Substitutions in a minibinder against a Lysinibacillus four helix bundle protein

The target was a four helix bundle protein from Lysinibacillus.

Target sequence: MKYWRRNILEIQFKDPKKLKLYEKCMELNDLIFTFVRSNSFKEIGSLKSQIIRSGTSIGANLTEGNVQIYPLKELSFYNNALGSAHETLYWLEVFCKNRYLTVRQCEDANIVLKEIILMLMGMMKNANSKIEKGS

Starting minibinder sequence: MRKKIPAAEYLKNSENNHLYLILKDYFKKLADNGLFIYFVDDELKFFDADGNELSWDEFFRRARKIMRR

The predicted pose of the binder on its target:
């Protein structure tokens, strides 16, 4: 029955797990949890929680944004993810400058964060173009 | 006509300058080693020095090797 099936299929429900950016966000989470388990983080518990929160919030906001059917809401969640990425860069800089991470750990995390920011820009530009056409 | 603009040039305008500052050394190091990033019709796309389009997986695999040098 084509009419009934068309009503169901007019809304495309996305799977955020298929995004390459989702994979990058999970990679960042793995790096962060590896960092915070080290002995060098033992005495900075409250600061440890800040990079965990900001880092994991990137993927959370990406996921919530990607399932939105309205481009304005989609863009809003991606903007929150970008904000979390900037906050994570800030905490990473704090920990790197204060020698809580090795040079290699700092380089690895910065590479992943720059990839995430690049991919977020692409998704935000795409979502914004839908808003401009829809207006 | 397809809209194709280097990602670095797109970010240099005043509205996106802070993102350019975060990514400029990344863009430069990749370009110096033959990897290029463009927006093509509002999509992020990747190319080698010969102009061949790269998949996301191949681009980031090569980019990681360059950035870790």
């Amino acid at each position: 029955m084509k009419y009934w099936r068309r009503n169901i299929l007019e809304i495309q429900f996305k799977d955020p797990k298929k995004l390459k950016l989702y994979e990058k966000c999970m990679e960042l989470n793995d790096l962060i949890f590896t960092f915070v388990r080290s002995n060098s983080f033992k005495e900075i518990g409250s600061l440890k929680s800040q990079i965990i929160r900001s880092g994991t919030s990137i993927g959370a906001n990406l996921t919530e944004g990607n399932v939105q059917i309205y481009p304005l809401k989609e863009l809003s969640f991606y903007n929150n993810a970008l904000g979390s990425a900037h906050e994570t860069l800030y905490w990473l800089e704090v920990f790197c400058k204060n020698r809580y991470l090795t040079v290699r750990q700092c380089e690895d995390a910065n590479i992943v964060l720059k990839e995430i920011i690049l991919m977020l820009m692409g998704m935000m530009k795409n979502a914004n173009s839908k808003i401009e056409k829809g207006s | 006509m397809r809209k194709k603009i280097p990602a670095a040039e797109y970010l240099k305008n005043s509205e996106n300058n802070h993102l350019y500052l975060i990514l400029k050394d990344y863009f430069k190091k990749l370009a110096d080693n033959g990897l290029f990033i463009y927006f093509v019709d509002d999509e992020l796309k990747f190319f080698d020095a010969d102009g061949n389009e790269l998949s996301w997986d191949e681009f980031f695999r090569r980019a990681r090797k360059i950035m870790r040098r």

All structures and binding effects described here were inferred by computation, not observed in experiments.

The first round made the binder substitution N16F, which was predicted to stabilize the complex relative to the starting design. The asparagine, in a loop, had no persistent contact with the target, whereas the phenylalanine lay against target M124. An aromatic ring pairs well with the polarizable side chain of methionine, and this probably supplied the gain. The variant became the reference, the best design so far and the basis for further substitutions.

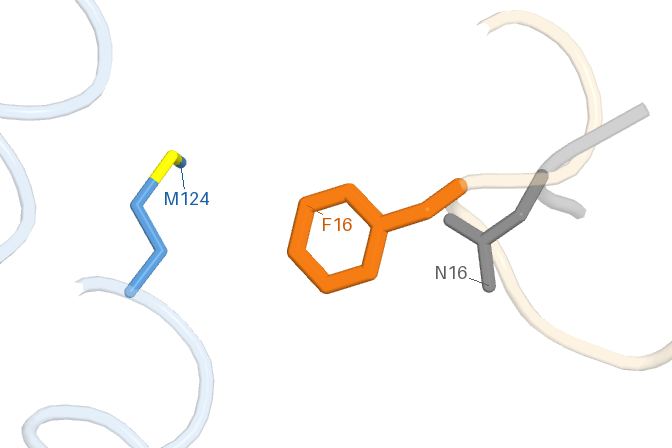
N16F beside target M124, with the old side chain in gray, the new one in orange and the target residue in blue. In every panel, a dashed line is a polar contact in that particular model; a bond that most other predictions lack is treated as absent in the text.

In round two, Y10L/L21E left predicted affinity about where it was, and the reference was retained. In the binder's first helix, Y10 had rested against target K125, which the shorter leucine only grazed. Position 21, in the second helix, made no lasting target contact as either residue. Contacts gained elsewhere, including binder L23 with target M121, may have offset those lost.

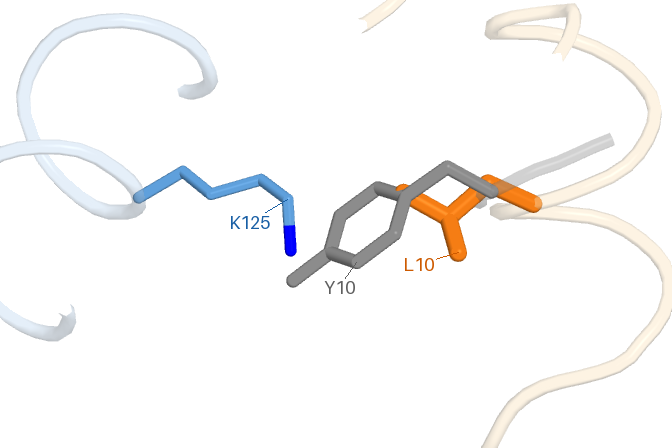
Y10L shown with target K125.

F60Q/R64H, in the binder's third helix, was expected to reduce affinity. F60 had lain against target K24, E115 and M119; glutamine hydrogen-bonded to K24 and E115 but gave up M119. Histidine stayed against target I111 and E115, replacing the salt bridges from R64 to target E27 and E115 with a hydrogen bond to E115. The new hydrogen bonds apparently did not repay the lost nonpolar and ionic contacts, though the two substitutions could not be judged separately.

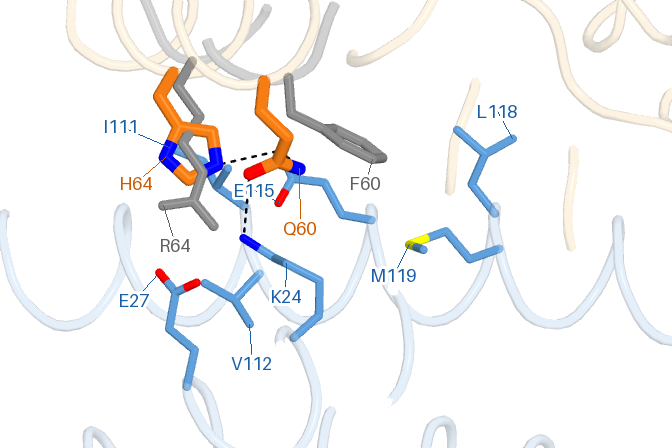
F60Q/R64H among target K24, E27, I111, V112, E115, L118 and M119.

With R69Q in round four, the modelled interface neither improved nor deteriorated appreciably. The binder's last residue had no steady partner on the target as arginine or as glutamine, so its charge seemed to matter little. The reference kept R69.

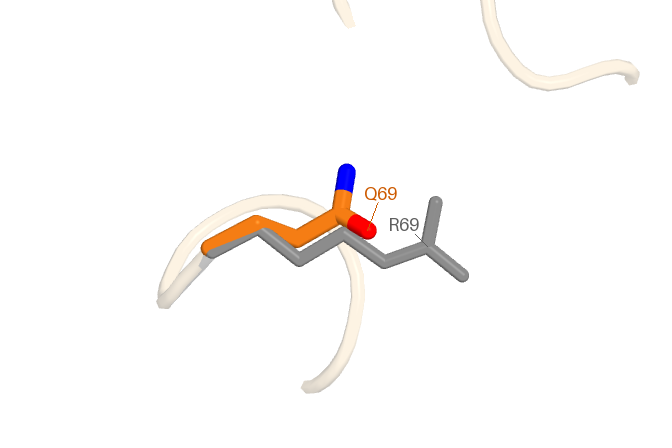
R69Q, with no target residue near enough to be drawn.

Round five combined D42N/F60Y, and predicted affinity fell. In a binder loop, D42 had formed a salt bridge with target K125; the neutral asparagine lay against that lysine and hydrogen-bonded to it. Y60 kept the target neighbours of the phenylalanine, K24, E115 and M119. The cost could have come from losing the charge pair, from shielding the added hydroxyl from water, or from both.

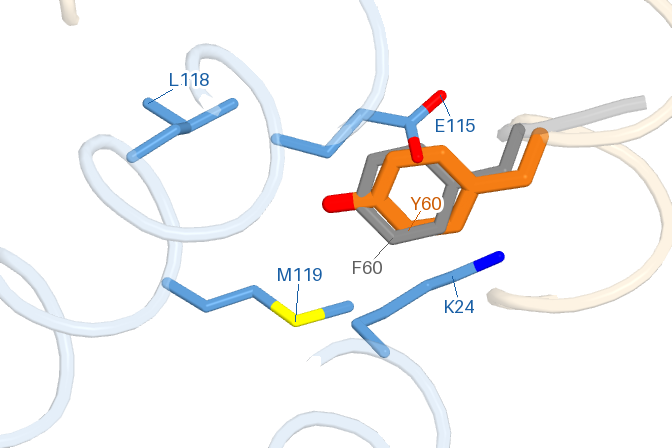
F60Y with target K24, E115, L118 and M119.

Y10E/F60Y, in round six, was predicted to destabilize the complex severely. Glutamate stayed against target K125 and added a salt bridge to it, while Y60 again had the same partners as F60, so the contacts did not explain the size of the loss. Comparison with the previous round cast suspicion on Y10E. A carboxylate is costly to strip of water and may have suited this position less well than tyrosine or leucine.

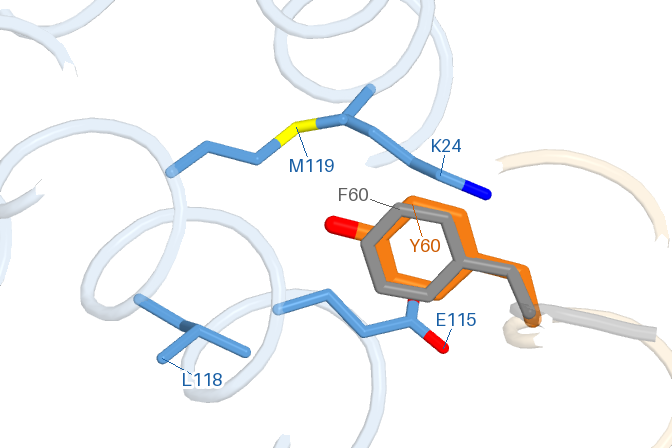
F60Y and the surrounding target residues K24, E115, L118 and M119.

The seventh round, F16W/D42Q, was expected to leave affinity essentially unchanged. Tryptophan extended the loop's contact from target M124 to M121 and K125 as well, while glutamine exchanged the salt bridge with K125 for a hydrogen bond. The broader ring may have compensated for the lost charge pair, or neither change may have mattered much. Neither was carried forward.

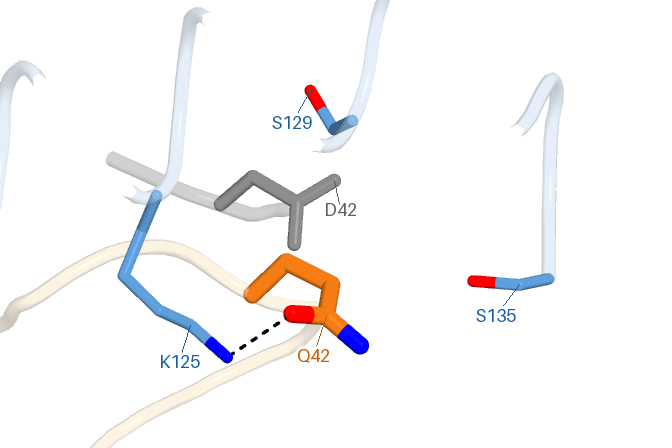
D42Q near target K125, S129 and S135.

With Y26A/R68G in round eight, the modelled interface deteriorated sharply. Y26, in the binder's second helix, had leaned on target K114, and alanine made no lasting contact. R68, in the third helix, had formed a salt bridge with target D108 and touched I111, whereas glycine merely brushed target R104. Either truncation could have been responsible, and glycine may also have frayed the end of the helix.

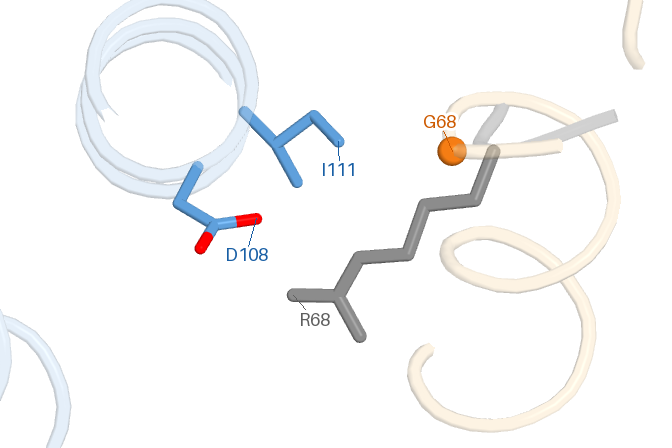
R68G shown with target D108 and I111.

L11F/L23A followed and was predicted to destabilize the complex. In the first helix, phenylalanine met target M121 just as leucine had. In the second, L23 had been seated against target K114 and I117, and alanine left these for M121. The loss of leucine's nonpolar bulk was a plausible cause, although a poor fit of the larger F11 could not be excluded.

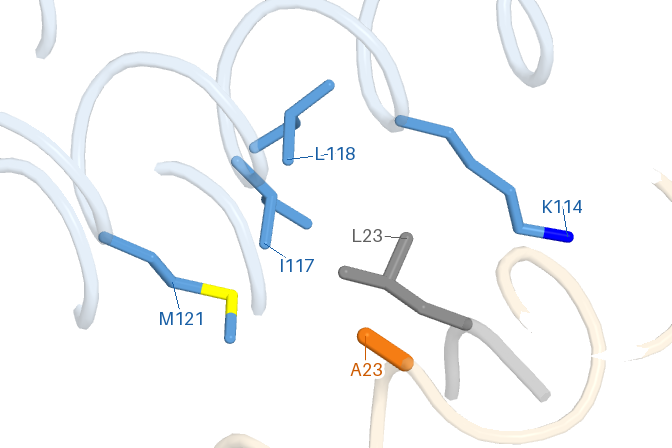
L23A among target K114, I117, L118 and M121.

In round ten, F16L/Y26M was expected to enhance affinity. Leucine gave up the loop's contact with target M124, but methionine kept the tyrosine's contact with target K114 and also reached L118, as binder L23 now did. A flexible, unbranched side chain may have fitted this nonpolar patch better than a rigid ring, though no variant isolated its contribution. Both substitutions were carried into the new reference.

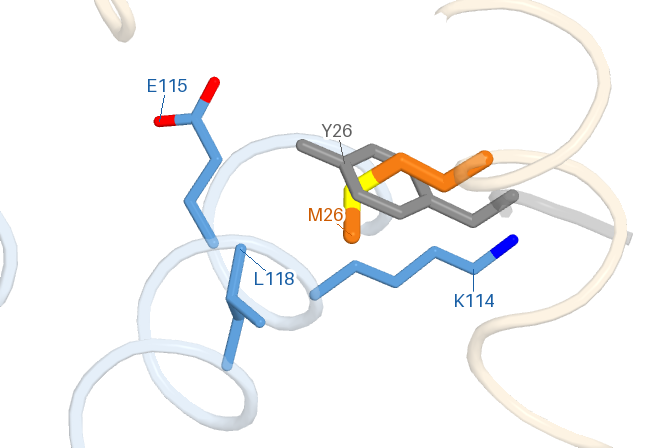
Y26M beside target K114, E115 and L118.

Against that reference, H18S/M67V made predicted affinity fall steeply. H18, in the second helix, had only skimmed target H86, and serine had no steady contact. Valine, in the third helix, still met target I111 as methionine had, but binder M26 lost its hold on target K114 and L118. Valine is short and beta-branched and favors helices less than methionine does, so it may have disturbed the neighbouring packing; a role for H18S remained possible.

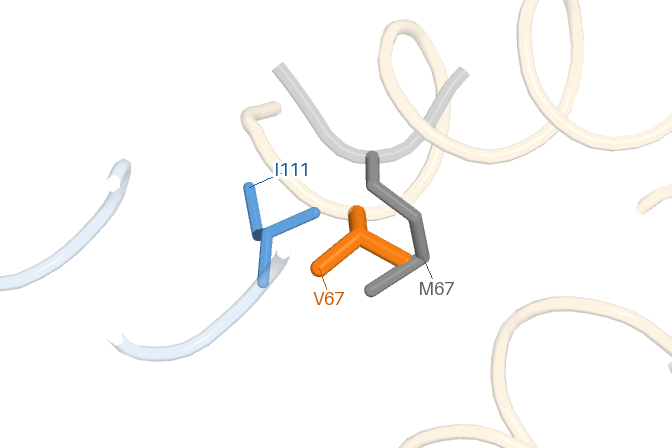
M67V next to target I111.

Round twelve introduced L44F alone, which was predicted to destabilize the complex strongly. On the binder's third strand, leucine had contacted target L118 and G122, whereas phenylalanine met L118 and M121. Binder L23 and M26 both lost contact with target L118, and binder Y10 parted from target K125. The ring probably crowded a closely fitted cluster, displacing its neighbours from the target.

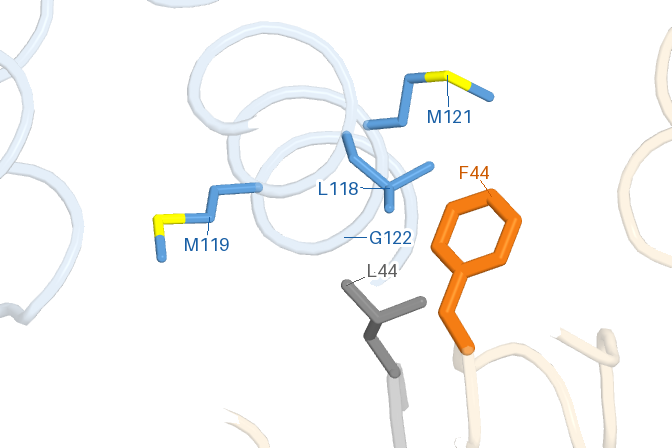
L44F with target L118, M119, M121 and G122.

I37F, on the second strand, was expected to reduce affinity greatly. Isoleucine and phenylalanine both touched target L118, and no contact was lost elsewhere, so the contacts offered no explanation. One possibility was that this position had too little room to hold an aromatic ring without strain.

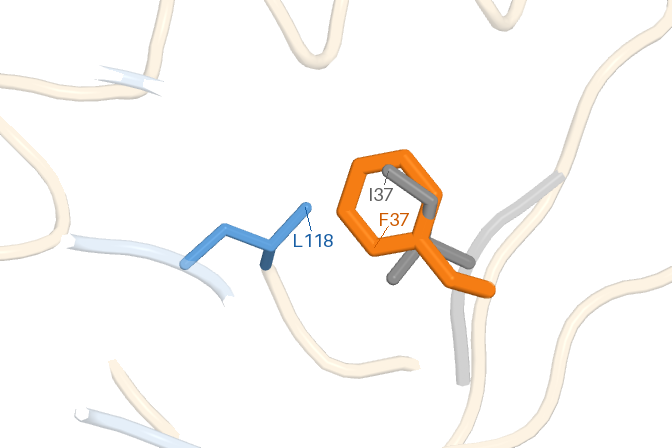
I37F beside target L118.

In round fourteen, I5N caused the modelled interface to deteriorate markedly. Neither residue at this first-strand position made a persistent contact with the target, leaving the result unexplained by direct interactions. Isoleucine favors strands and nonpolar packing far more than asparagine does, so the substitution may have weakened the binder's own fold.

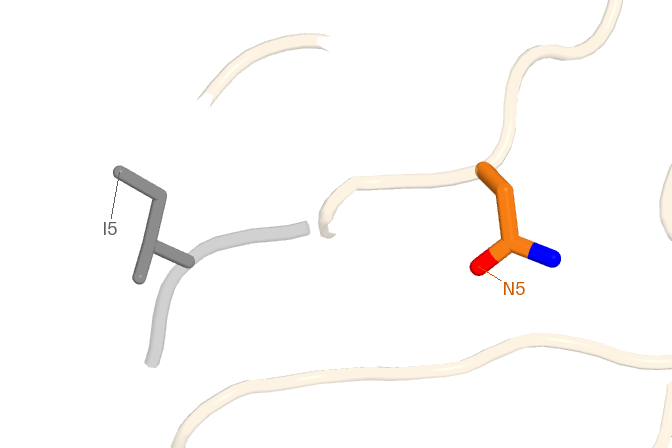
I5N, with the old binder laid onto the new pose and no target residue close enough to be drawn.

Round fifteen brought I37V/R64G, and predicted affinity held roughly level. Valine kept only a marginal contact with target L118, and glycine gave up the salt bridges from R64 to target E27 and E115. New contacts, among them binder F59 with target L118 and a hydrogen bond from binder Y10 to target K125, may have compensated. The salt bridges thus appeared dispensable in this setting, and position 37 seemed to tolerate shrinking better than enlargement. The reference stayed as it was.

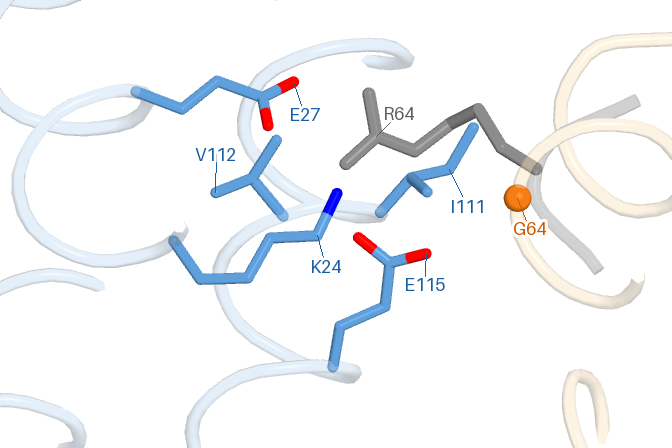
R64G with target K24, E27, I111, V112 and E115.

L23R/M67R was next, and it was expected to reduce affinity by a wide margin. Binder L23 had nestled among target K114, I117, L118 and M121, of which arginine retained only I117. R67 lost the methionine's contact with target I111 and brought its positive charge near target K114. The binder shifted, and its I22, M26 and F27 lost contacts. Placing charges against largely nonpolar surface probably made the original pose unfavorable.

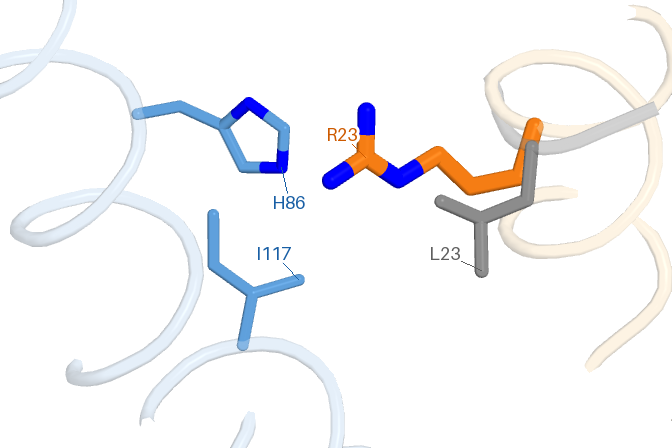
L23R near target H86 and I117, with the old binder laid onto the new pose.

With I22K in round seventeen, predicted affinity fell sharply. The isoleucine, in the second helix, had rested on target L89; lysine lay against target H86 instead, and binder M26 lost contact with target K114. Because the substitution came alone, it gave more direct evidence that this position preferred a nonpolar side chain to a positively charged one.

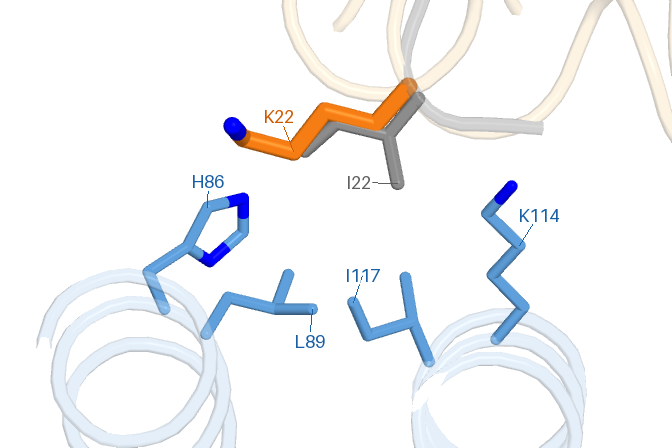
I22K among target H86, L89, K114 and I117.

Round eighteen paired L23E/R64Y, and the modelled interface deteriorated severely. Of the leucine's target partners, glutamate kept only M121. Tyrosine lay against target E107 and I111 in place of the arginine's salt bridges, and the binder again shifted. Since removing R64 had been tolerated in round fifteen, the charge at position 23 was the likelier cause, although the bulk of tyrosine could have contributed.

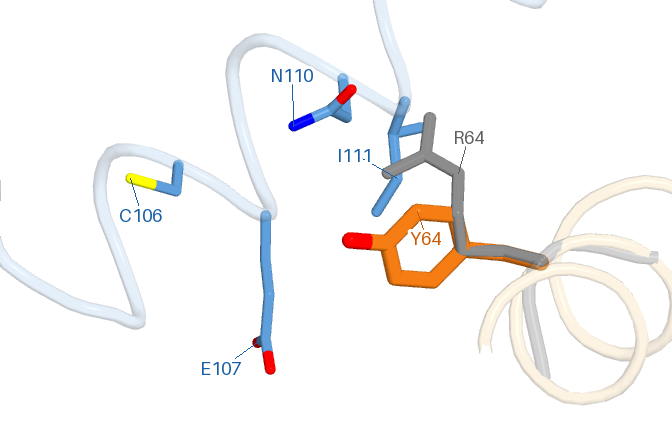
R64Y near target C106, E107, N110 and I111, with the old binder laid onto the new pose.

In round nineteen, L19V/W56D was predicted to stabilize the complex. Valine, in the second helix, kept the leucine's contacts with target L82 and M121 but released H86, which binder I22 now reached. In the third helix, W56 had lain against target K20 and M119, and aspartate made only glancing contact with them. The smaller valine may have let its helix settle, and the carboxylate may have been attracted to K20, but the contacts did not clearly account for the gain. Both substitutions were kept.

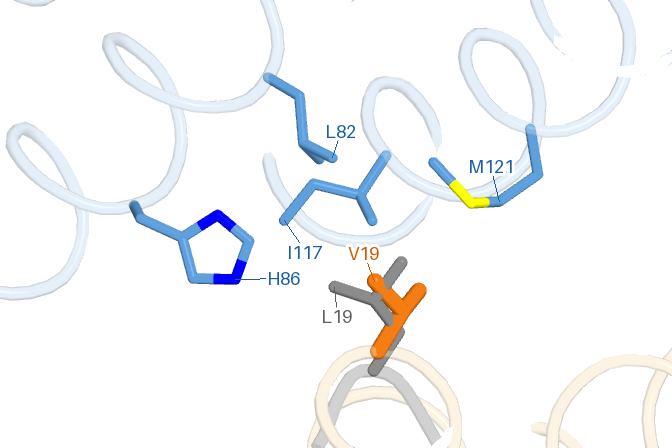
L19V with target L82, H86, I117 and M121.

This variant was the best of the series. It differed from the start by N16L/L19V/Y26M/W56D, its predicted affinity was far higher, and its interface was modelled with confidence.

Final minibinder sequence: MRKKIPAAEYLKNSELNHVYLILKDMFKKLADNGLFIYFVDDELKFFDADGNELSDDEFFRRARKIMRR

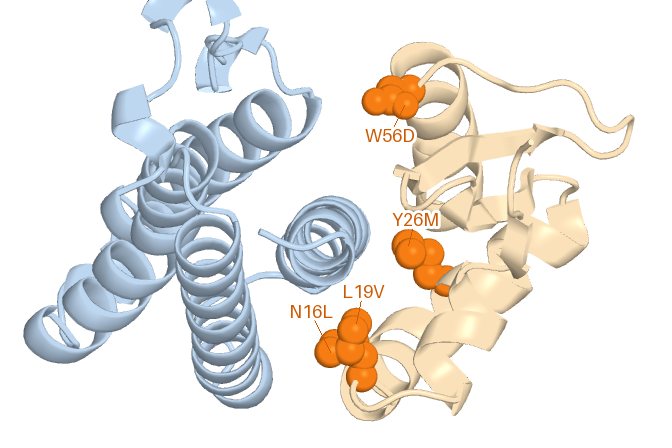
The whole final complex, with the target in pale blue, the binder in pale orange and the side chains that differ from the start as orange spheres.

Taken together, the predictions favored a closely fitted nonpolar surface over target I117, L118 and M121, extending to L82 and L89. In the binder, this meant aliphatic residues at 22 and 23, methionine at 26 and moderately sized aliphatic residues at 37 and 44, supported by L11, F27 and F39. Phenylalanine at 60 covered target M119, and methionine at 67 covered target I111. A nonpolar residue was preferred to asparagine at binder position 16, while V19 and D56 were favored as a pair.

Around this core, the best model kept binder Y10 against target K125, and salt bridges from binder D42, D57 and R68 to target K125, K20 and D108, respectively. Their individual worth was not isolated, and the bridges made by binder R64 could be lost in one variant at little predicted cost. The predictions disfavored lysine at binder position 22, phenylalanine at 37 or 44, and asparagine in place of I5, even though that residue had no steady contact with the target. On the less direct evidence of paired substitutions, they also disfavored charged or shortened side chains at 23 and 67, glutamate at 10, more polar residues at 60, and the joint truncation of 26 and 68.